User: The target is large ribosomal subunit protein bL21 from unclassified Candidatus Eisenbacteria.

Target sequence: MYAIVNINGIQTQVTLDAVLEVPRLKGEPGQSLTFDQVLLVSKGDTVAIGQPYVKGASLTAEVVDHLRGPKLRIFKFKRRREYRRRRGHRDERTRLRVTAIQV

Starting nanobody, numbered sequentially: QWQLVESGGGLVQAGGSLRLSCTASGFTVSTYFVGWYRQTAGNEREWVAFIYASGLTVYADSVKGRFTISRDNAKNTVYLQMNSLKPEDTAVYYCAAAGYERRKLSWGQGTPVTVSS

Folding the sequences together gives this model.
């Protein structure tokens, strides 16, 4: 069983107990978050497909922690795009542990 | 009865491109969900790209930026344009479709794609 869920603008495949890395979300470690933008739920040969979201479906996940991705050189973005190539900018990420997938 | 026929698979070198086609009969591709899956030996089929009736497209992380799903309603056909192919893209590619009520996916027969180093 898996679902495809839109989390913070990113379509993410999820399974129960999976740990996900998504763009930074508000939440304290240990806090449960609910996401209802479920695009698809697949169970074996059976699929529930949204238009675009599956009514009544949701993902519940617990915030594990917040972290920064690999350092990216994005700086002086108010200048020319060339400066952006040479300067670091960190992608903020949140790790979530999937605790439930409701359909 | 819904039928899906894939074509366009073959052997291609890494870095190359290939376009897969899925021609549907029994339903209109613009009205329903249509998607591409792929399968390697000994593994479950994994999703690759979906196109919804609304035109919304969704891609697996492993193919984002390289693959593009589209459709041609006049030909009742869904395409998968695969660019910058890698050996790990080697699989049998399947077209699948479903209605919006909870249903089994209807599958094509599959088209093999081999990406050589």
């Amino acid at each position: 069983m898996y679902a495809i869920v839109n989390i913070n603008g990113i379509q993410t495949q999820v399974t129960l107990d999976a740990v996900l890395e998504v763009p930074r979300l508000k939440g304290e470690p240990g806090q449960s978050l609910t996401f209802d933008q479920v695009l698809l739920v697949s169970k074996g040969d059976t699929v529930a497909i949204g238009q675009p979201y599956v009514k009544g479906a949701s993902l519940t996940a617990e915030v594990v922690d917040h972290l920064r991705g690999p350092k990216l050189r994005i700086f002086k973005f108010k200048r020319r795009r060339e400066y952006r190539r040479r300067r670091g900018h960190r992608d903020e990420r949140t790790r979530l542990r999937v605790t439930a997938i409701q359909v | 009865q819904w039928q899906l026929v894939e074509s366009g698979g073959g052997l291609v070198q890494a870095g190359g491109s290939l376009r897969l086609s899925c021609t549907a009969s029994g339903f209109t591709v613009s009205t329903y969900f249509v998607g591409w899956y792929r399968q390697t030996a000994g593994n479950e089929r994994e999703w690759v790209a979906f196109i919804y009736a609304s035109g919304l497209t969704v891609y697996a992380d492993s193919v984002k930026g390289r693959f593009t799903i589209s459709r041609d309603n006049a030909k009742n056909t869904v395409y998968l344009q695969m660019n910058s192919l890698k050996p790990e893209d080697t699989a049998v590619y399947y077209c699948a479709a479903a209605g919006y009520e909870r249903r089994k996916l209807s599958w094509g027969q599959g088209t093999p794609v081999t990406v050589s180093s």

Advisor: All structures and binding outcomes here are computed predictions, with no experiments behind them.

User: What does the binder mutant p.Ala98Val with p.Arg103Tyr do?

Advisor: In CDR3, Ala98 grazes target Val47 and Ile49, while Arg103 makes a backbone-to-backbone hydrogen bond with Val47. The pair is predicted to diminish binding, so the starting design remains the current lead. No reliable pose emerges to show which mutation is responsible.

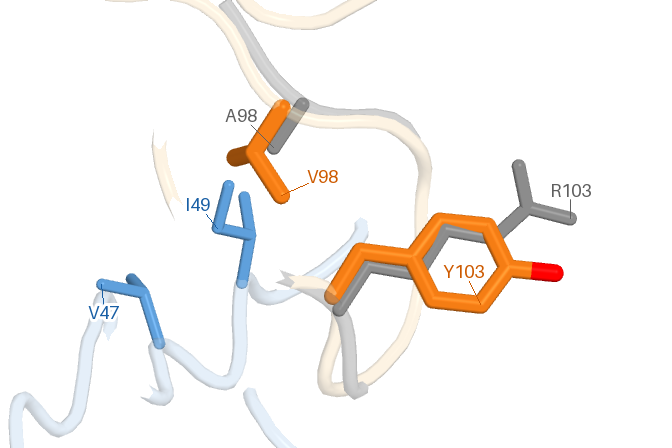
Binder p.Arg103Tyr and p.Ala98Val near target Val47 and Ile49, with old side chains gray, new ones orange and target residues blue. Here and below, any dashes link polar atoms that lie close in one sampled model; the text goes by what most predictions agree on, which may be fewer bonds.

User: What about p.Thr31Asp with p.Arg102Glu?

Advisor: Thr31 in CDR1 has no consistent target contact, and Arg102 in CDR3 only brushes target Val47, Ala48 and Val103. The modelled interaction gets stronger, and both mutations enter the current lead. Neither new residue touches the target steadily, so contacts don't explain the gain, though the more negative charge might contribute.

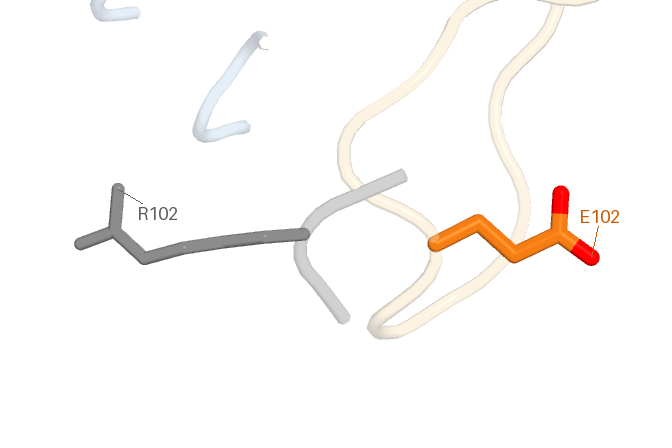
Binder p.Arg102Glu, with the old binder overlaid on the new pose and no target residue close enough to draw.

User: And p.Val58Ser with p.Arg103Leu?

Advisor: Val58 in CDR2 rests against target Gln11, and Arg103 has its backbone bond to target Val47. This mutant is predicted to diminish binding sharply and cannot be placed with confidence. Leucine could make the same backbone bond, so lost valine packing or an indirect role of the arginine may matter.

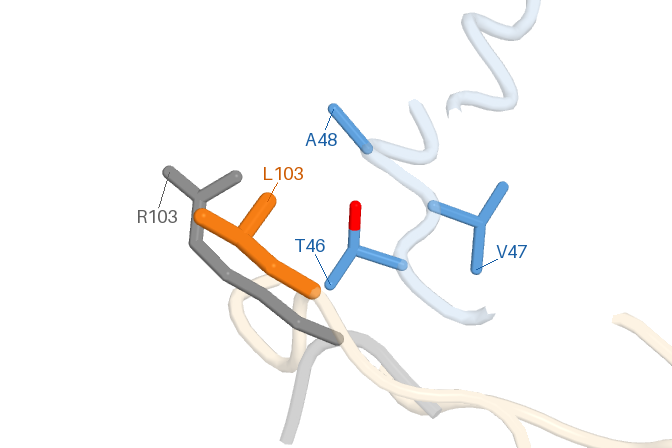
Binder p.Arg103Leu beside target Thr46, Val47 and Ala48.

User: How do p.Phe50Trp and p.Tyr52Ser fare?

Advisor: Both lie in CDR2. Phe50 contacts target Ile4 and Leu40; Tyr52 hydrogen-bonds to the backbone of target Leu39 and lies against Leu39, Ile49, Gly50 and Pro52. The modelled interaction gets much weaker, with no dependable pose. Tryptophan may crowd this largely nonpolar surface, while serine probably covers too little of it.

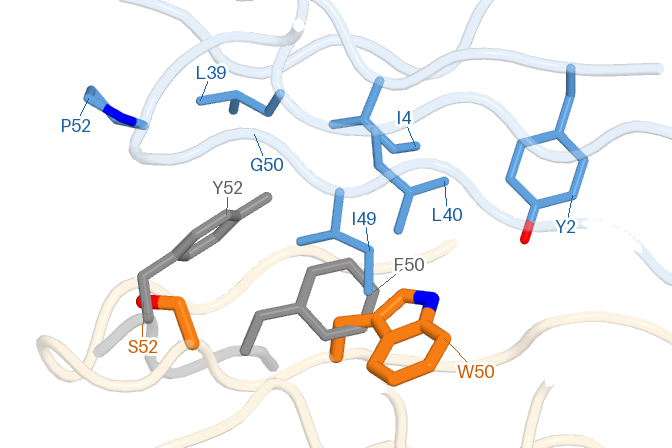
Binder p.Tyr52Ser and p.Phe50Trp among target residues including Ile4, Leu39, Leu40 and Ile49.

User: What happens with p.Phe33Leu and p.Lys104Pro?

Advisor: Phe33 in CDR1 sits against target Leu40 and Ile49, while Lys104 in CDR3 skims target Asp45 and Val47. Together the mutations are predicted to diminish binding greatly. The pose is uncertain, but leucine offers less hydrophobic surface, and proline could distort the backbone beside binder Arg103.

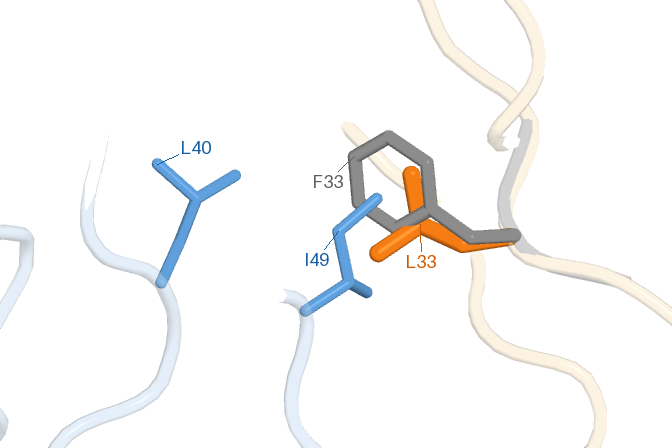
Binder p.Phe33Leu overlaid on the earlier pose, by target Leu40 and Ile49.

User: What of p.Phe50Val with p.Leu105Ile?

Advisor: Phe50 meets target Ile4 and Leu40, and Leu105 in CDR3 leans on target Val47. Here the modelled interaction gets far weaker, and no convincing arrangement appears. Both replacements are still hydrophobic, which suggests that reach or branching matters at one or both positions.

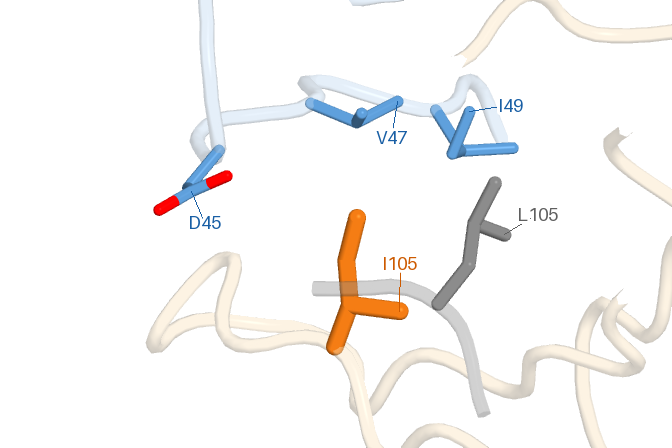
Binder p.Leu105Ile near target Asp45, Val47 and Ile49.

User: And p.Phe33Met with p.Arg103Tyr?

Advisor: Phe33 covers target Leu40 and Ile49, and Arg103 pairs with the backbone of target Val47. The combination is predicted to diminish binding severely, leaving the placement unresolved. Flexible methionine may be a poor substitute for a flat ring, although the tyrosine could also contribute.

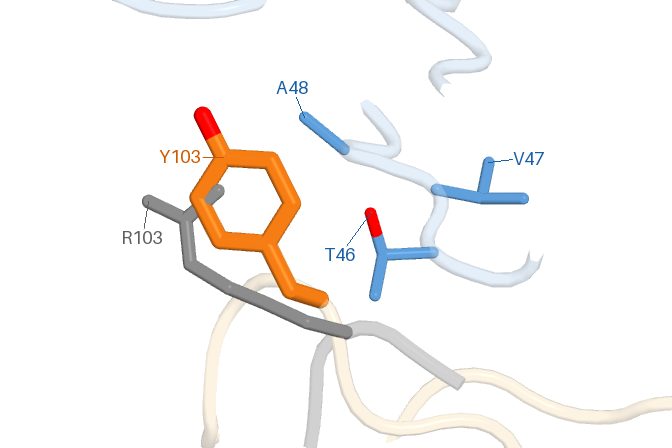
Binder p.Arg103Tyr alongside target Thr46, Val47 and Ala48.

User: What follows from p.Tyr52Asn with p.Lys104Tyr?

Advisor: Tyr52 bonds to target Leu39 and spans the patch around Ile49; Lys104 has only glancing contact with target Asp45 and Val47. The modelled interaction gets much weaker, without a trustworthy pose. Asparagine can form hydrogen bonds but probably cannot replace the ring's packing, and the effect of Tyr104 cannot be separated.

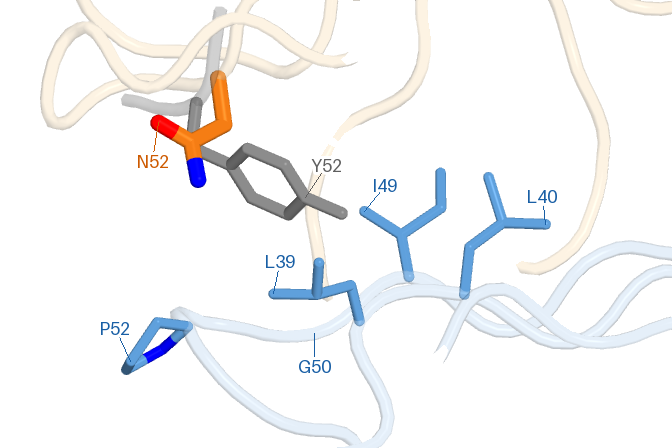
Binder p.Tyr52Asn with target Leu39, Leu40, Ile49, Gly50 and Pro52.

User: How about p.Tyr52Leu with p.Tyr100Asp?

Advisor: Tyr52 lies across target Leu39 and Ile49, while Tyr100 in CDR3 rests on target Gln51. These mutations are predicted to diminish binding steeply. New contacts cannot be assigned, but losing two rings plausibly costs packing, and aspartate brings a charge near a nonpolar patch.

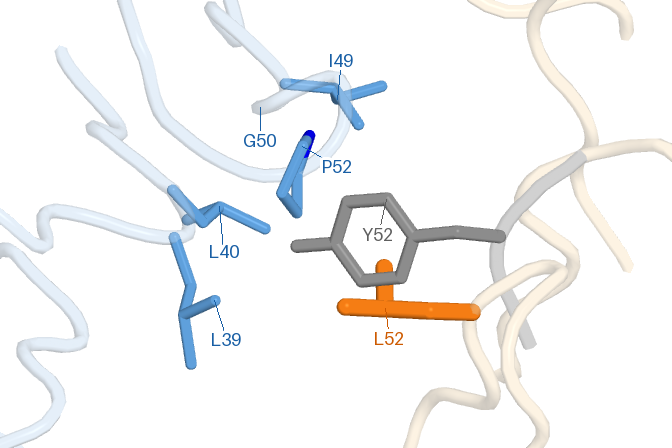
Binder p.Tyr52Leu near target Leu39, Leu40, Ile49, Gly50 and Pro52.

User: And p.Phe50Leu with p.Tyr52Ser?

Advisor: Between them, Phe50 and Tyr52 cover target Ile4, Leu39, Leu40 and Ile49. With both replaced, the modelled interaction gets far weaker and has no well-defined geometry. The smaller side chains likely leave that hydrophobic surface poorly covered.

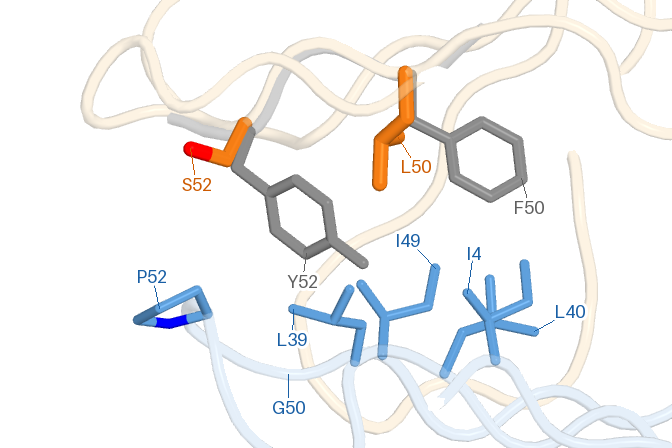
Binder p.Tyr52Ser and p.Phe50Leu overlaid on the earlier pose, around target Ile4, Leu39, Leu40 and Ile49.

User: What do p.Ala53Leu and p.Leu105Tyr do?

Advisor: Ala53 in CDR2 makes no lasting target contact, whereas Leu105 touches target Val47. The mutant is predicted to diminish binding greatly. Added bulk at either site might obstruct the fit, though there is no credible pose to check this against.

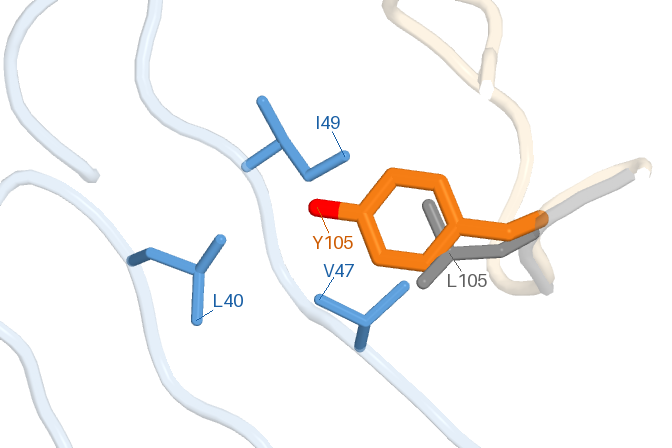
Binder p.Leu105Tyr superimposed on the earlier pose, near target Leu40, Val47 and Ile49.

User: What about p.Val58His with p.Lys104Tyr?

Advisor: Val58 abuts target Gln11, and Lys104 lightly touches target Asp45 and Val47. The modelled interaction gets much weaker, and the binder's position is unclear. Histidine may be too large or polar for valine's place, or Tyr104, present in another weakened mutant, may be unsuitable.

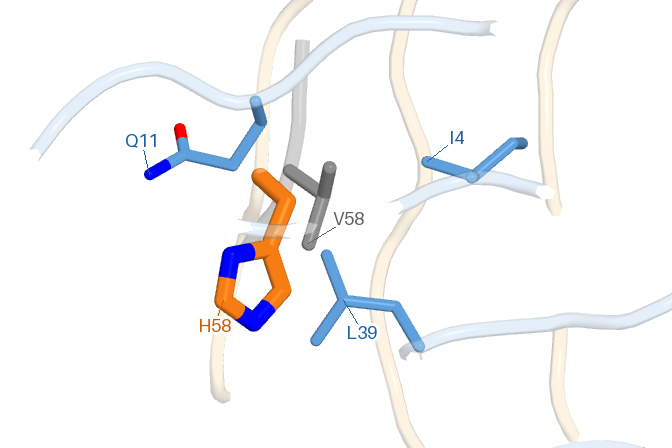
Binder p.Val58His beside target Ile4, Gln11 and Leu39.

User: And p.Tyr52Phe with p.Tyr100Phe?

Advisor: Tyr52 has its hydrogen bond to target Leu39 and its packing around Ile49, and Tyr100 contacts target Gln51. Removing both hydroxyls is predicted to boost binding greatly, and this mutant becomes the current lead, retaining Asp31 and Glu102.

Phe52 gives up the hydrogen bond and nestles against target Leu39, Leu40 and Ile49, while Phe100 stays on Gln51. Binder Leu56 also gains contact with target Leu39. A purely nonpolar ring may settle into this patch better, and a hydrogen bond can be worth little when its partners must first shed water. Still, neither mutation can take the credit alone.

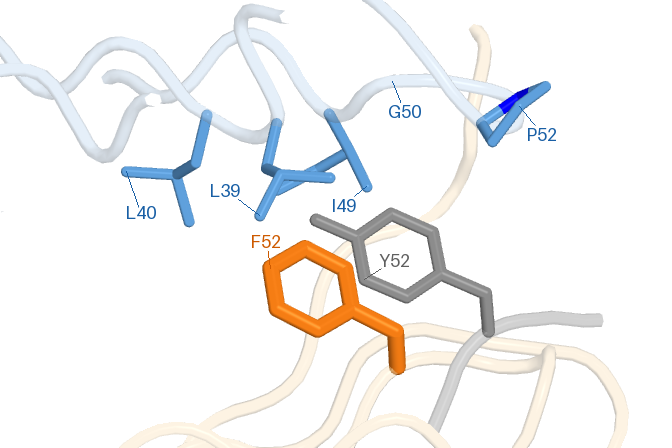
Binder p.Tyr52Phe with target Leu39, Leu40, Ile49, Gly50 and Pro52.

User: How do p.Phe33Glu and p.Arg103Tyr fare?

Advisor: Phe33 still lies on target Leu40 and Ile49, and Arg103 keeps its backbone bond to target Val47. Relative to the current lead, the modelled interaction gets far weaker. No pose is reliable, but burying glutamate's charge against two hydrophobic residues would probably be costly, whatever the tyrosine does.

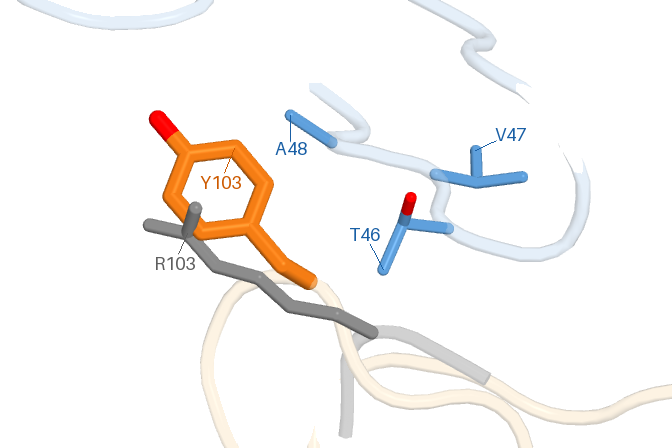
Binder p.Arg103Tyr next to target Thr46, Val47 and Ala48.

User: What of p.Phe33Leu with p.Phe100Tyr?

Advisor: Phe33 bridges target Leu40 and Ile49, and Phe100 meets target Gln51. This pair is predicted to diminish binding sharply. Leu33 keeps Ile49 but loses Leu40, while Tyr100 touches both Ile49 and Gln51. Leucine thus seems too small to span the patch, although the restored hydroxyl at binder position 100 may share the blame.

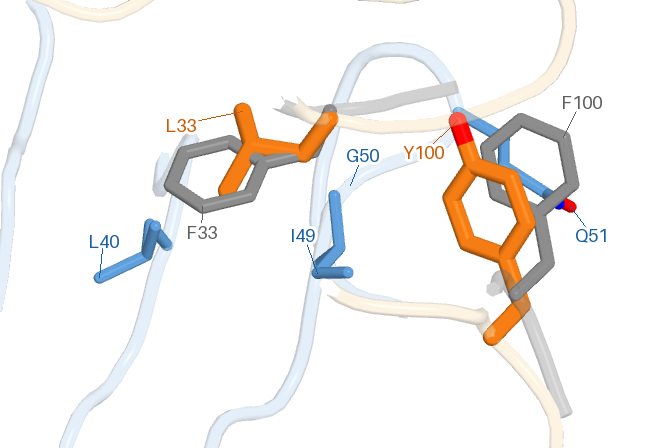
Binder p.Phe100Tyr and p.Phe33Leu with target Leu40, Ile49, Gly50 and Gln51.

User: And p.Leu56His with p.Leu105Tyr?

Advisor: Leu56 in CDR2 contacts target Gln11 and Leu39. Leu105 rests on target Val47 and, in the current lead, forms a backbone-to-backbone hydrogen bond with target Asp45. The modelled interaction gets much weaker, with no settled pose. Rigid, more polar rings may fit poorly where these leucines sit.

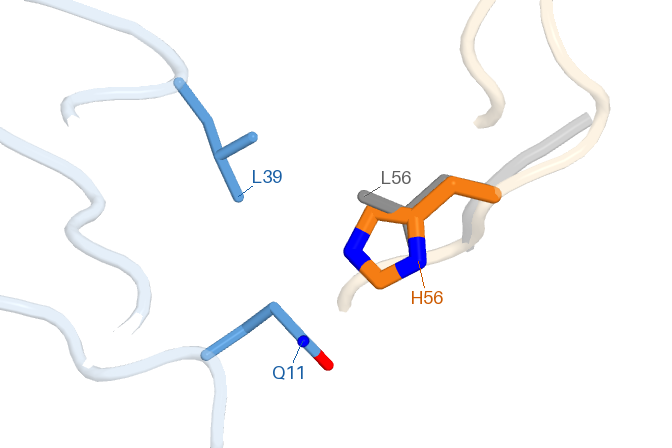
Binder p.Leu56His overlaid on the earlier pose, beside target Gln11 and Leu39.

User: What happens with p.Ala98Leu and p.Leu105Arg?

Advisor: Ala98 just reaches target Val47 and Ile49, while Leu105 engages target Asp45 and Val47. The mutations are predicted to diminish binding severely, and the new contacts are uncertain. Leucine may overfill alanine's space, and arginine would put a charge beside Val47, apparently without enough compensation from nearby Asp45.

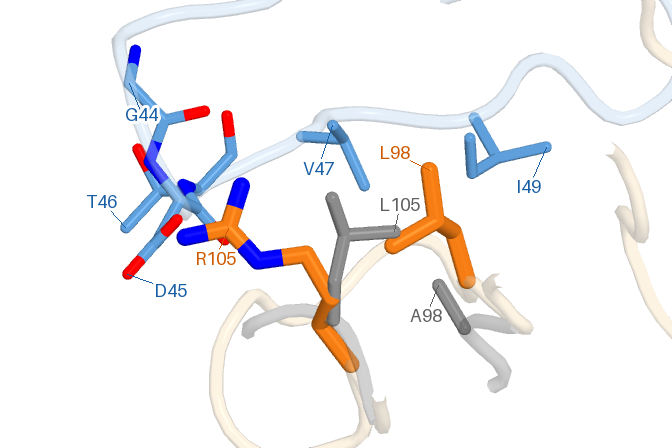
Binder p.Leu105Arg and p.Ala98Leu superimposed on the earlier pose, near target Asp45, Val47 and Ile49.

User: How about p.Phe33Asp with p.Phe100Leu?

Advisor: Phe33 presses on target Leu40 and Ile49, and Phe100 on target Gln51. Without these rings the modelled interaction gets far weaker, and no clear complex emerges. Short, charged aspartate seems ill-suited to the hydrophobic patch, and leucine may offer Gln51 less surface.

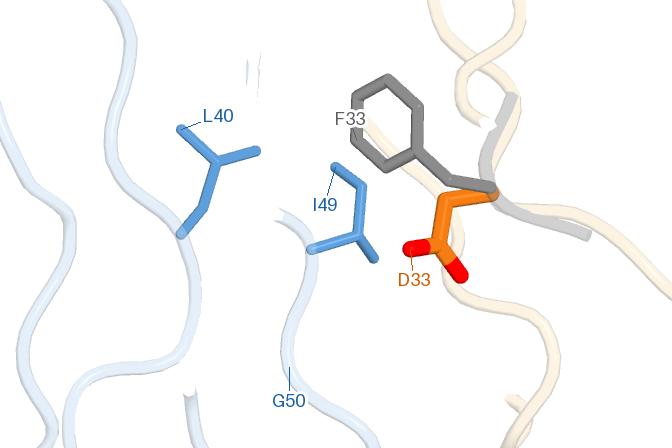
Binder p.Phe33Asp overlaid on the earlier pose, by target Leu40, Ile49 and Gly50.

User: And p.Phe33Val with p.Arg103Lys?

Advisor: Phe33 contacts target Leu40 and Ile49, and Arg103 bonds through its backbone to target Val47. This mutant is predicted to diminish binding greatly and lacks a dependable pose. Lysine preserves the charge, so the smaller valine is the likelier cause, though it is not tested alone.

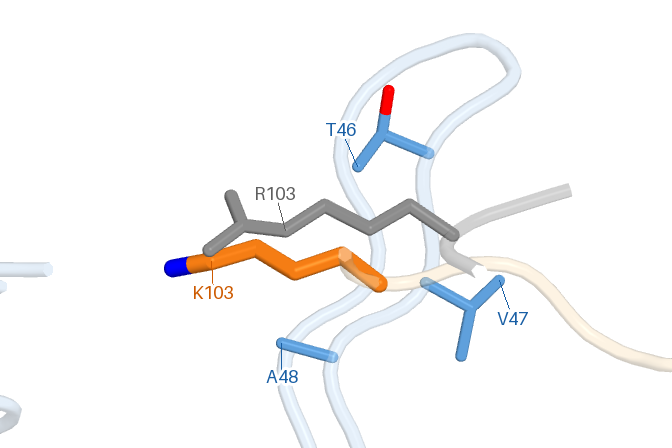
Binder p.Arg103Lys near target Thr46, Val47 and Ala48.

User: Which design comes out best overall?

Advisor: The design carrying p.Thr31Asp, p.Tyr52Phe, p.Tyr100Phe and p.Arg102Glu does. Its modelled interaction is far stronger than the starting nanobody's, and its interface is predicted with moderate confidence.

Final sequence: QWQLVESGGGLVQAGGSLRLSCTASGFTVSDYFVGWYRQTAGNEREWVAFIFASGLTVYADSVKGRFTISRDNAKNTVYLQMNSLKPEDTAVYYCAAAGFEERKLSWGQGTPVTVSS

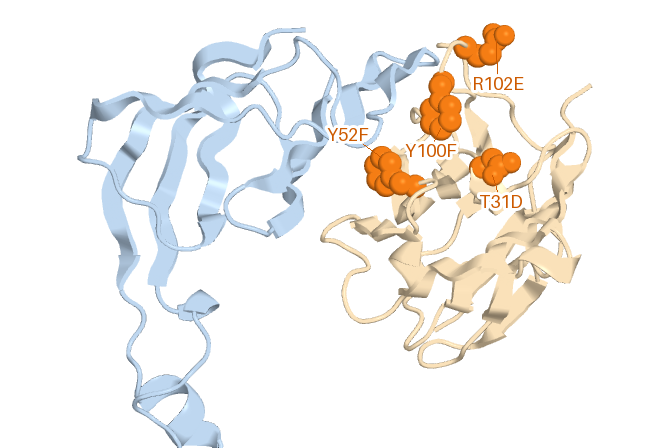
The whole final complex, with the target pale blue, the binder pale orange and side chains that differ from the start as orange spheres.

User: What does this target want from a binder?

Advisor: The predictions favor aromatic, nonpolar cover for the target's hydrophobic strands. Binder Phe33, Phe50 and Phe52 converge on target Leu40, with Phe33 and Phe52 also reaching Ile49. Nearby, binder Leu56 and Val58 supply aliphatic packing around target Gln11, and binder Phe100 rests on target Gln51. The binder's framework Trp47, never mutated here, contacts target Tyr2, Ile4 and Gln13 and hydrogen-bonds to Gln13.

They also favor a CDR3 whose Arg103 and Leu105 pair with the backbone of target Val47 and Asp45, respectively, with the leucine side chain on Val47. Acidic residues are favored as a pair at binder positions 31 and 102, outside the steady contacts.

Because every mutant carries two mutations, advice on single positions is an inference. With that limit, the predictions argue against smaller or charged residues at binder position 33, resizing Phe50, losing the rings at 52 or 100, adding bulk at 98, placing polar residues at 56 or 58, and altering the stretch from Arg103 to Leu105.